Scientist: The target is a pentapeptide repeat protein from Gammaproteobacteria: MIIIKFESGDFLEINEATLDGFDFDNKLLHTAIFEGYSLRNAKFKHANLRSANFAFCILDESDFANSLLMNANFMNSSLIKSNLSNSRLNGAFLLGANMEGVNFSGADLFNANLDNTNLKGANLNAIRIEDASFIGAVYDKNTIWPEHFFPESKGAILKA

The starting nanobody, numbered sequentially along its chain, is: QVQLQESGGGLVQAGGSLRLSCAASGTISSFRFLGWYRQAPGKERELVAGIGRRGVTKYADSVKSRFTISRDNAKNTVYLQMNSLKPEDTAVYYCAAYEKSRPKTPYWGQGTQVTVSS

This is the structural model for those sequences.
């Protein structure tokens, strides 16, 4: 049994041995505390994850499509090949996350912090990307950027 | 406004130990992340160790098992215990704190020099 706590003091009991592959689609998870969990392949499509804490999580290949992630905390998490398409990441905290191959297409990155992230192979065809921070973020030739966005002018670093 | 003050740096021989402290001033409702970064001459600033609000820690591979981050919430202080120091650990060490209202603008300390001689 896994207990997911909320900042409110509420909790959610999950009668499973792992959160890997768990289906949270459409769930109301505002302020949920996932810090440090493995959530590989977990599904969060259309979930309300405002201010959720995913710091230090393993979220590889998870699906956050169309989720509400305003002010969510992903710092130092692994999100390799995760789907964040059309999500709302306004003010999200992604500092130090490994986001290799992540799909951000259509995501709103207003005021998001992507400093010191691994963005190799990521699709960053996102909305309001000019209002996000990329200082020390690493990208490669496979990373997709919006037309007229110049990542190196924002402190991102091209690696071979 | 939070001010961060590092202390505990200095010169140490290889194999030695140092303990860095980072004291935060002022009252804040929460930090999302507290961390130690380092920057050697000619290199990019890199995360060395971080600790989340719930105490989960993460370390750079180069310092794993040798360094330990901890926090004392009552003293509003973050520590970095550095054991088995190597010349490659020579750098200026910075404390950083991120709060919810400022996702892109951390508070930084001024840094403390750590020098490891062979």
């Amino acid at each position: 049994m896994i207990i997911i706590k909320f900042e409110s003091g509420d909790f959610l009991e999950i009668n499973e041995a792992t959160l890997d592959g768990f289906d949270f689609d459409n769930k109301l998870l505002h302020t949920a505390i996932f810090e440090g969990y493995s959530l590989r392949n977990a599904k969060f499509k259309h979930a309300n994850l405002r201010s959720a804490n995913f710091a230090f999580c393993i979220l590889d290949e998870s699906d956050f499509a169309n989720s509400l992630l305003m002010n969510a905390n992903f710092m130092n998490s692994s999100l390799i090949k995760s789907n964040l398409s059309n999500s709302r990441l306004n003010g999200a905290f992604l500092l130090g996350a490994n986001m290799e191959g992540v799909n951000f297409s259509g995501a709103d990155l207003f005021n998001a912090n992507l400093d010191n992230t691994n963005l190799k192979g990521a699709n960053l065809n996102a909305i309001r990307i000019e209002d996000a921070s990329f200082i020390g973020a690493v990208y490669d030739k496979n990373t997709i950027w919006p037309e007229h966005f110049f990542p190196e002018s924002k402190g991102a670093i091209l690696k071979a | 406004q939070v001010q961060l003050q590092e202390s505990g740096g200095g010169l140490v021989q290889a194999g030695g130990s140092l303990r860095l402290s980072c004291a935060a001033s002022g009252t804040i409702s929460s930090f999302r992340f507290l961390g130690w970064y380092r920057q050697a001459p000619g290199k990019e600033r890199e995360l060395v160790a971080g600790i989340g609000r719930r105490g989960v820690t993460k370390y750079a591979d180069s310092v794993k098992s040798r360094f330990t981050i901890s926090r004392d919430n009552a003293k509003n202080t973050v520590y970095l215990q550095m054991n088995s120091l190597k010349p490659e650990d020579t750098a200026v060490y910075y404390c950083a704190a991120y709060e919810k209202s400022r996702p892109k603008t951390p508070y930084w300390g001024q840094g403390t020099q750590v020098t490891v001689s062979s």

All structures and binding outcomes here are computed, not measured.

Is R53G+G55Y+K104P predicted to enhance affinity, reduce it or be neutral?

Colleague: Predicted affinity falls, so the starting design remains the reference. The binder gives up Arg53, which forms a salt bridge with target Glu7, and Lys104, which hydrogen-bonds to target Asn111 and the Asp131 backbone. It also adds bulk beside target Glu35. The candidate cannot be placed reliably, and no single mutation can be blamed.

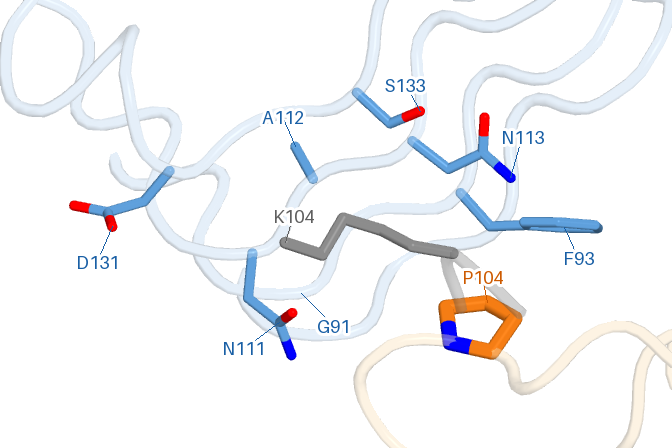
K104P is overlaid on the reference pose near target Asn111, Asn113 and Asp131, with the old side chain gray, the new one orange and target residues blue. Here and below, any dashes link polar atoms that lie close in one sampled model; the text goes by what most predictions agree on, which may be fewer bonds.

Scientist: What is the predicted binding consequence of R54V?

Colleague: Improvement, making it the reference. Valine loses the salt bridge to target Glu7 but keeps the packing against Ile33 and Glu35 and the backbone hydrogen bond to Glu35. Binder Gly55 gains its own backbone bond to that glutamate, so a compact side chain may help this CDR2 loop settle.

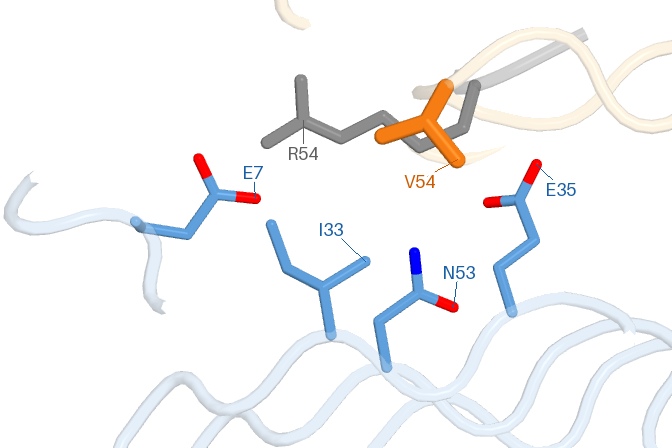
R54V is shown with target Glu7, Ile33 and Glu35.

Scientist: Does V56P hurt or help binding?

Colleague: It is predicted to hurt, so Val56 stays. Proline has no backbone NH to donate, and the hydrogen bonds from binder positions 55 and 56 to target Glu35 both disappear, along with packing against Gly36. Those losses probably explain the decline.

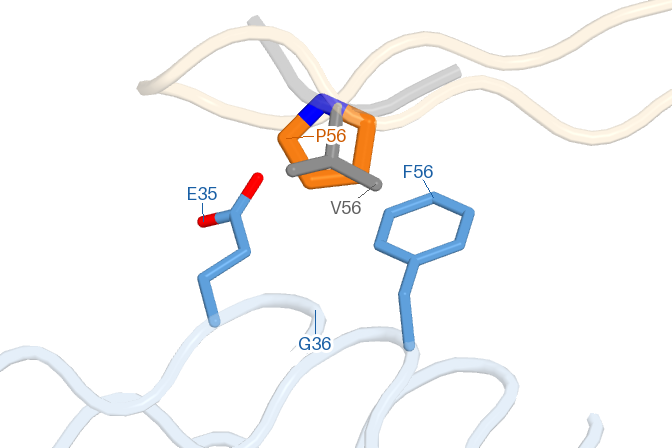
V56P is shown with target Glu35, Gly36 and Phe56.

Scientist: Is R53S predicted to improve on the reference?

Colleague: No, it is roughly equal, and Arg53 stays. Serine keeps the backbone bond to target Glu35 and trades the Glu7 salt bridge for a hydrogen bond to target Asn53. Binder Lys100 now pairs with Glu7, which may compensate.

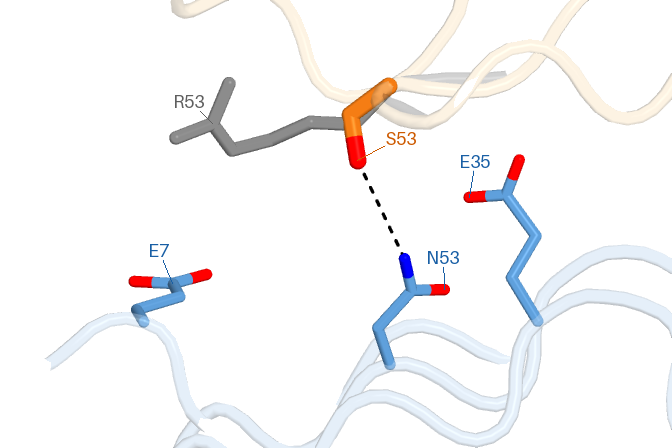
R53S is shown with target Glu7, Glu35 and Asn53.

Scientist: How would you classify F33G for affinity?

Colleague: Neutral in the prediction, so the reference stands. The binder's Phe33, in CDR1, rests against target Phe56 and Met75, whereas glycine only grazes Met75. The ring apparently brings little net benefit despite its hydrophobic contacts.

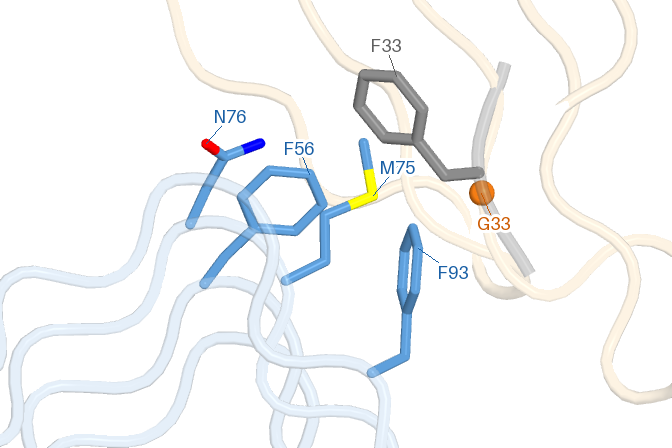
F33G is shown with target Phe56 and Met75.

Scientist: What is the binding consequence of F33K+G52M+R53A?

Colleague: A large predicted decline, and the candidate is dropped. It puts a charge beside target Phe56 and Met75, enlarges a CDR2 glycine near Glu35 and Phe56, and removes the arginine paired with Glu7. Crowding or charge burial is plausible, but there is no dependable pose to check.

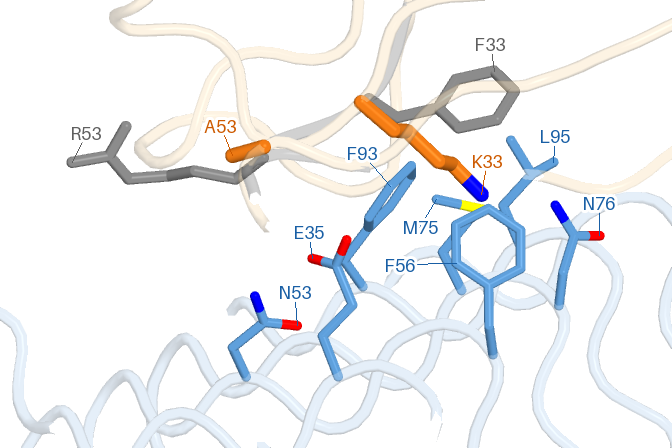
R53A and F33K are overlaid on the reference pose near target Glu35, Phe56 and Met75.

Scientist: Does F33I+G55A+P103G help or hurt?

Colleague: It hurts predicted binding badly, so none of it is kept. Isoleucine brings a branched side chain beside target Phe56 and Met75. Alanine restricts a binder backbone that bonds to target Glu35, while glycine loosens CDR3 where proline meets target Gly91. Loop shapes may change, though the pose is too uncertain to tell.

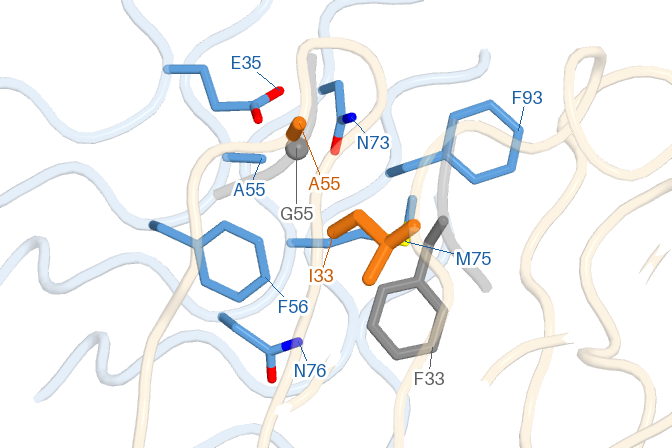
F33I and G55A are shown with target Glu35, Phe56 and Met75.

Scientist: Is K104G expected to beat the reference?

Colleague: No, it is a step backward, and Lys104 stays. This CDR3 lysine lies along target Asn111, Ala112, Asn113 and Ser133, hydrogen-bonding to Asn111 and the Asp131 backbone. Glycine offers only a backbone bond to Asn113, suggesting that this polar patch rewards a long side chain with a donor at its tip.

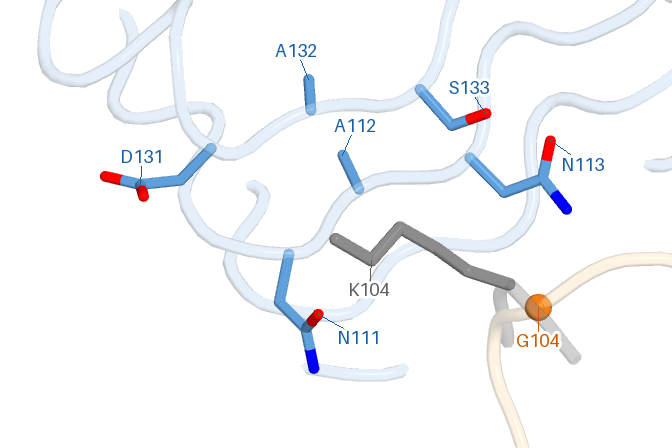
K104G is shown with target Asn111, Asn113, Asp131 and Ser133.

Scientist: Is P103S+K104S affinity-enhancing, affinity-reducing or neutral?

Colleague: Affinity-reducing, by prediction, so the reference holds. Binder Ser103 loses proline's contacts with target Gly91 and Asn113 and merely brushes Phe93. Binder Ser104 engages only Asn113. Serine seems too short to replace lysine, although either mutation could contribute.

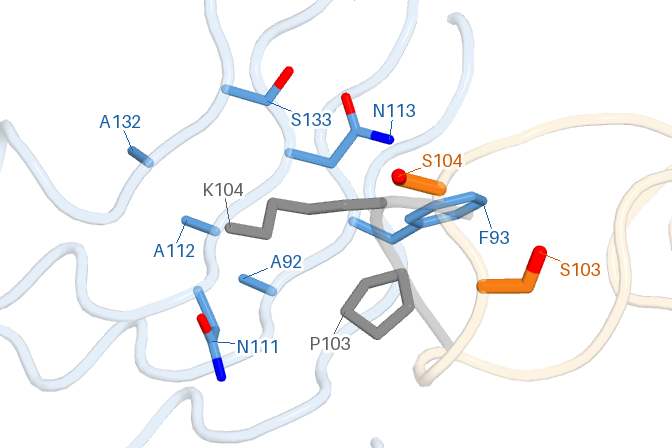
P103S and K104S are shown with target Phe93, Asn111 and Asn113.

Scientist: Briefly, what does F33A+Y98D+K100P do to binding?

Colleague: It brings a large predicted improvement and becomes the reference. Binder Ala33 still touches target Phe56 and Met75. In CDR3, Asp98 keeps tyrosine's contact with target Phe93, loses Leu95 and gains a hydrogen bond to Asn73, whose amide suits a carboxylate. Pro100 gives up lysine's bond to target Ser51 and finds no lasting partner.

The binder also shifts. Its Arg32 gains hydrogen bonds to target Ser51 and Asn53, and its framework Tyr37 meets target Met75, while some CDR2 contacts go. Smaller side chains may permit a better seating, but the credit belongs to the combination.

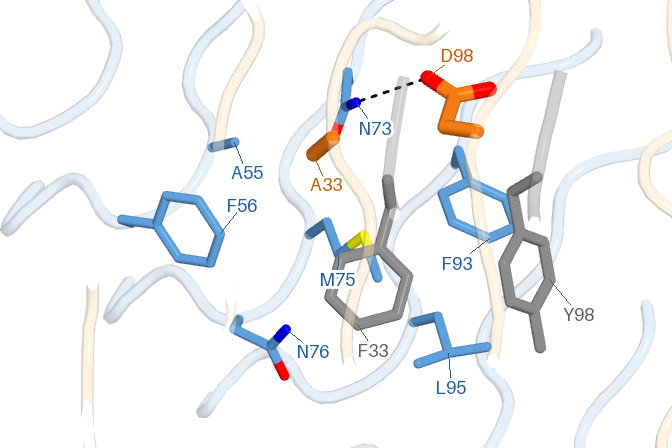
Y98D and F33A are shown with target Phe56, Asn73, Met75 and Phe93.

Scientist: Does A33V+G50I hurt or help?

Colleague: It hurts greatly in the prediction and is discarded. Valine keeps the contacts with target Phe56 and Met75, and isoleucine presses on Phe56 and Asn76 where glycine made little contact. However, the pose moves, and binder Arg32 loses its hydrogen bonds to target Ser51, Asn53 and Asn71. The added bulk may push the binder out of its favored position.

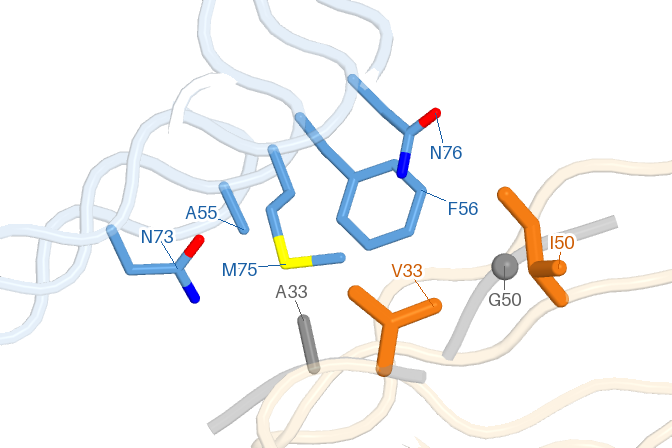
A33V and G50I are shown with target Phe56, Met75 and Asn76.

Scientist: Is V54I+V56L+D98E a predicted improvement?

Colleague: No, a step backward, leaving the reference unchanged. Binder Ile54 loses contact with target Ile33, while Leu56 reaches target Phe56. Binder Glu98 still lies against target Asn73 and Phe93 but lacks aspartate's hydrogen bond. Length may matter there as well as charge, though that mutation is not isolated.

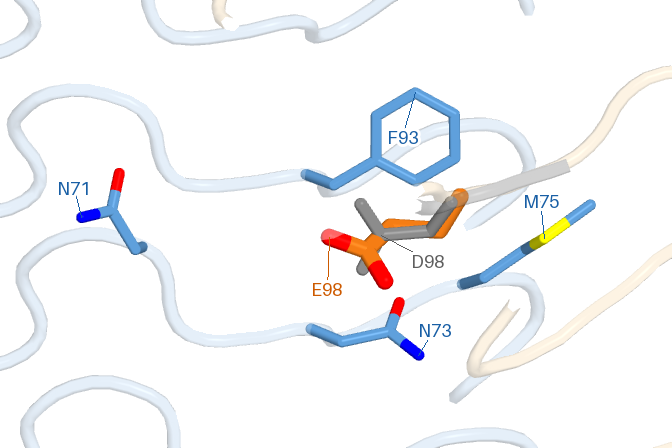
D98E is shown with target Asn73 and Phe93.

Scientist: How does R32K+A97G classify for affinity?

Colleague: It is predicted to enhance affinity and becomes the reference. Binder Lys32 loses arginine's bonds to the target backbone at Ser51 and Asn71, but lies against Ser51, Asn53 and Asn73 and keeps its own backbone bond to Asn53. Binder Gly97, like the alanine before it, hardly meets the target. These contacts do not explain the gain.

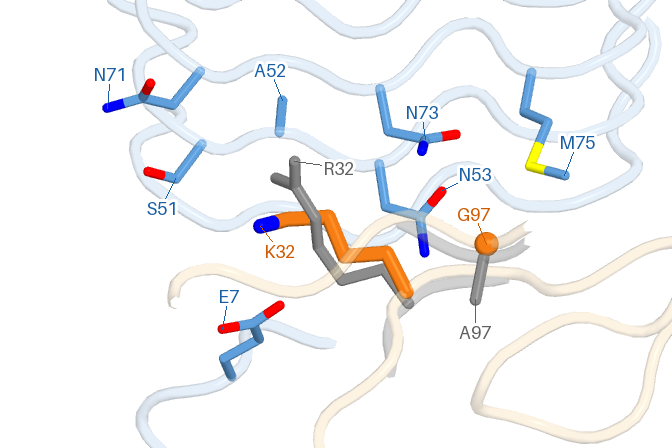
R32K and A97G are shown with target Ser51, Asn53, Asn73 and Met75.

Scientist: What is the consequence of A33R for binding?

Colleague: A steep predicted decline, with no trustworthy pose, so Ala33 stays. Its methyl group sits against target Phe56 and Met75, a hydrophobic spot that probably cannot accommodate a long, charged arginine.

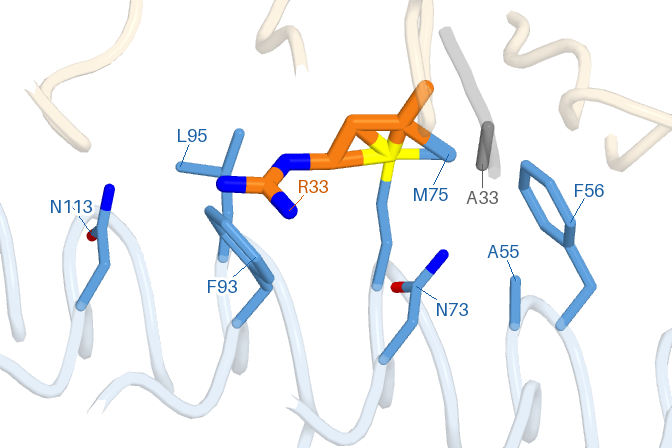
A33R is shown with target Phe56, Met75 and Phe93.

Scientist: Does A33M help or hurt?

Colleague: It severely hurts predicted binding and is dropped, again without a reliable pose. Methionine is uncharged and chemically suits target Phe56 and Met75, so size is the likelier problem. Phenylalanine fits here in the starting design, which suggests that the shifted pose leaves less room.

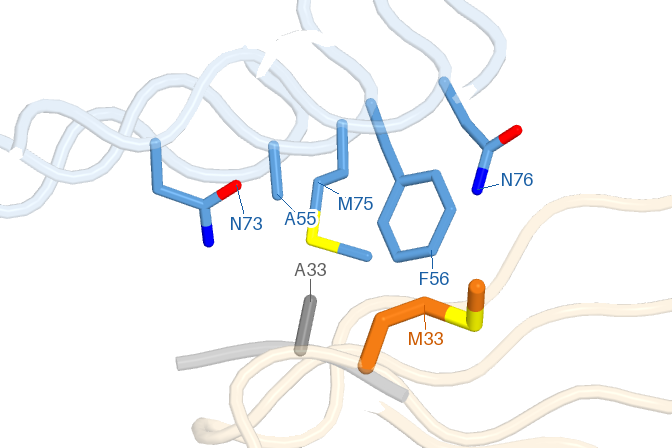
A33M is shown with target Ala55, Phe56 and Met75.

Scientist: Is G35W+I51L+V56I predicted to improve on the reference?

Colleague: No, it is a large step backward and is not kept. In the reference, binder Gly35 and Ile51 just brush target Met75 and Phe56 respectively, and Val56 lies against target Glu35 and Phe56. Tryptophan is the biggest change and might crowd the interface, but the candidate's placement is uncertain and the mutations cannot be separated.

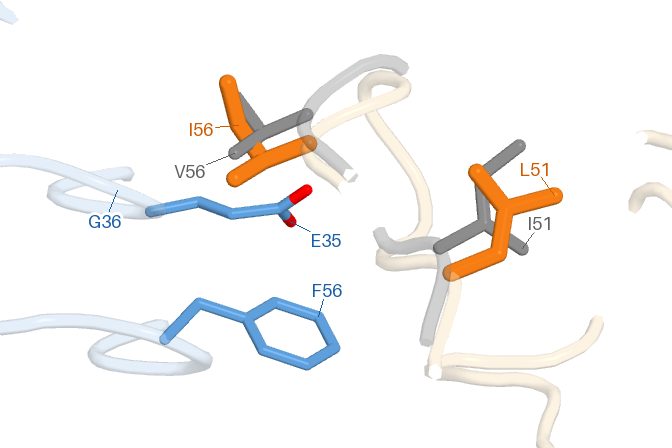
V56I and I51L are shown with target Glu35, Gly36 and Phe56.

Scientist: Does G50T enhance affinity, reduce it or leave it alone?

Colleague: It sharply reduces predicted affinity, so Gly50 stays. That binder glycine only skims target Phe56, yet threonine leaves no convincing pose. Together with the earlier candidate containing G50I, this suggests that the position has little room for a branched side chain.

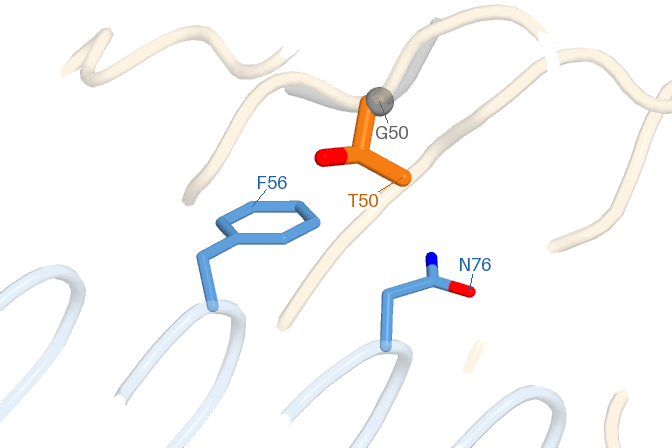
G50T is overlaid on the reference pose near target Phe56 and Asn76.

Scientist: What is the predicted effect of R53G+V56S?

Colleague: Decline, so the reference stands. Both positions keep their backbone bonds to target Glu35. Glycine loses the Glu7 salt bridge, though binder Lys32 picks it up, and serine adds a hydrogen bond to Glu35 but loses target Phe56. Since R53S is tolerated earlier, glycine's flexibility or the lost hydrophobic contact may matter more than the missing arginine.

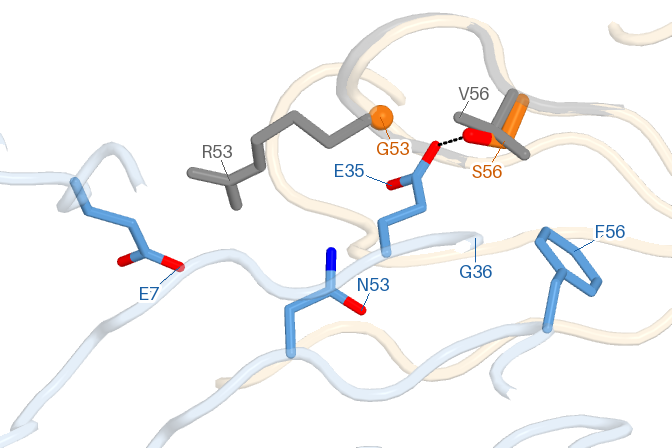
V56S and R53G are shown with target Glu7, Glu35 and Phe56.

Scientist: Which design is best overall?

Colleague: The one carrying R32K+F33A+R54V+A97G+Y98D+K100P, which has a confidently modelled interface and is predicted to bind far better than the start: QVQLQESGGGLVQAGGSLRLSCAASGTISSFKALGWYRQAPGKERELVAGIGRVGVTKYADSVKSRFTISRDNAKNTVYLQMNSLKPEDTAVYYCAGDEPSRPKTPYWGQGTQVTVSS

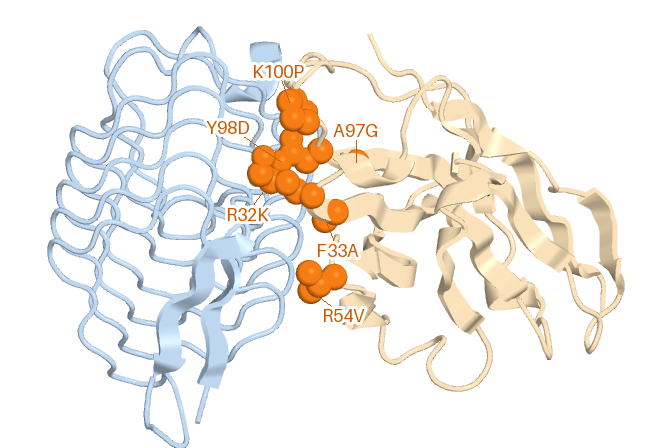
The final complex shows the target in pale blue and the binder in pale orange, with side chains that differ from the start as orange spheres.

Scientist: What does this target want from a binder?

Colleague: The predictions favor small residues facing target Phe56 and Met75, particularly binder Ala33 and Gly50 in the final pose. Nearby, binder Lys32 lies along target Ser51, Asn53 and Asn73, and the short, acidic Asp98 hydrogen-bonds to Asn73, though both arrive with other mutations.

In CDR2, they favor valines at 54 and 56 and a backbone able to bond to target Glu35, while binder Arg53 can give way to serine. In CDR3, they favor a long lysine at 104 reaching target Asn111. The framework adds contacts, with Tyr37 against target Met75, Asn76 and Leu95, Trp108 against Leu95 and Asp115, and Glu44 paired with Lys159.

They argue against proline at binder position 56, shortening Lys104, and enlarging positions 33 or 50 in this pose, even with hydrophobic side chains.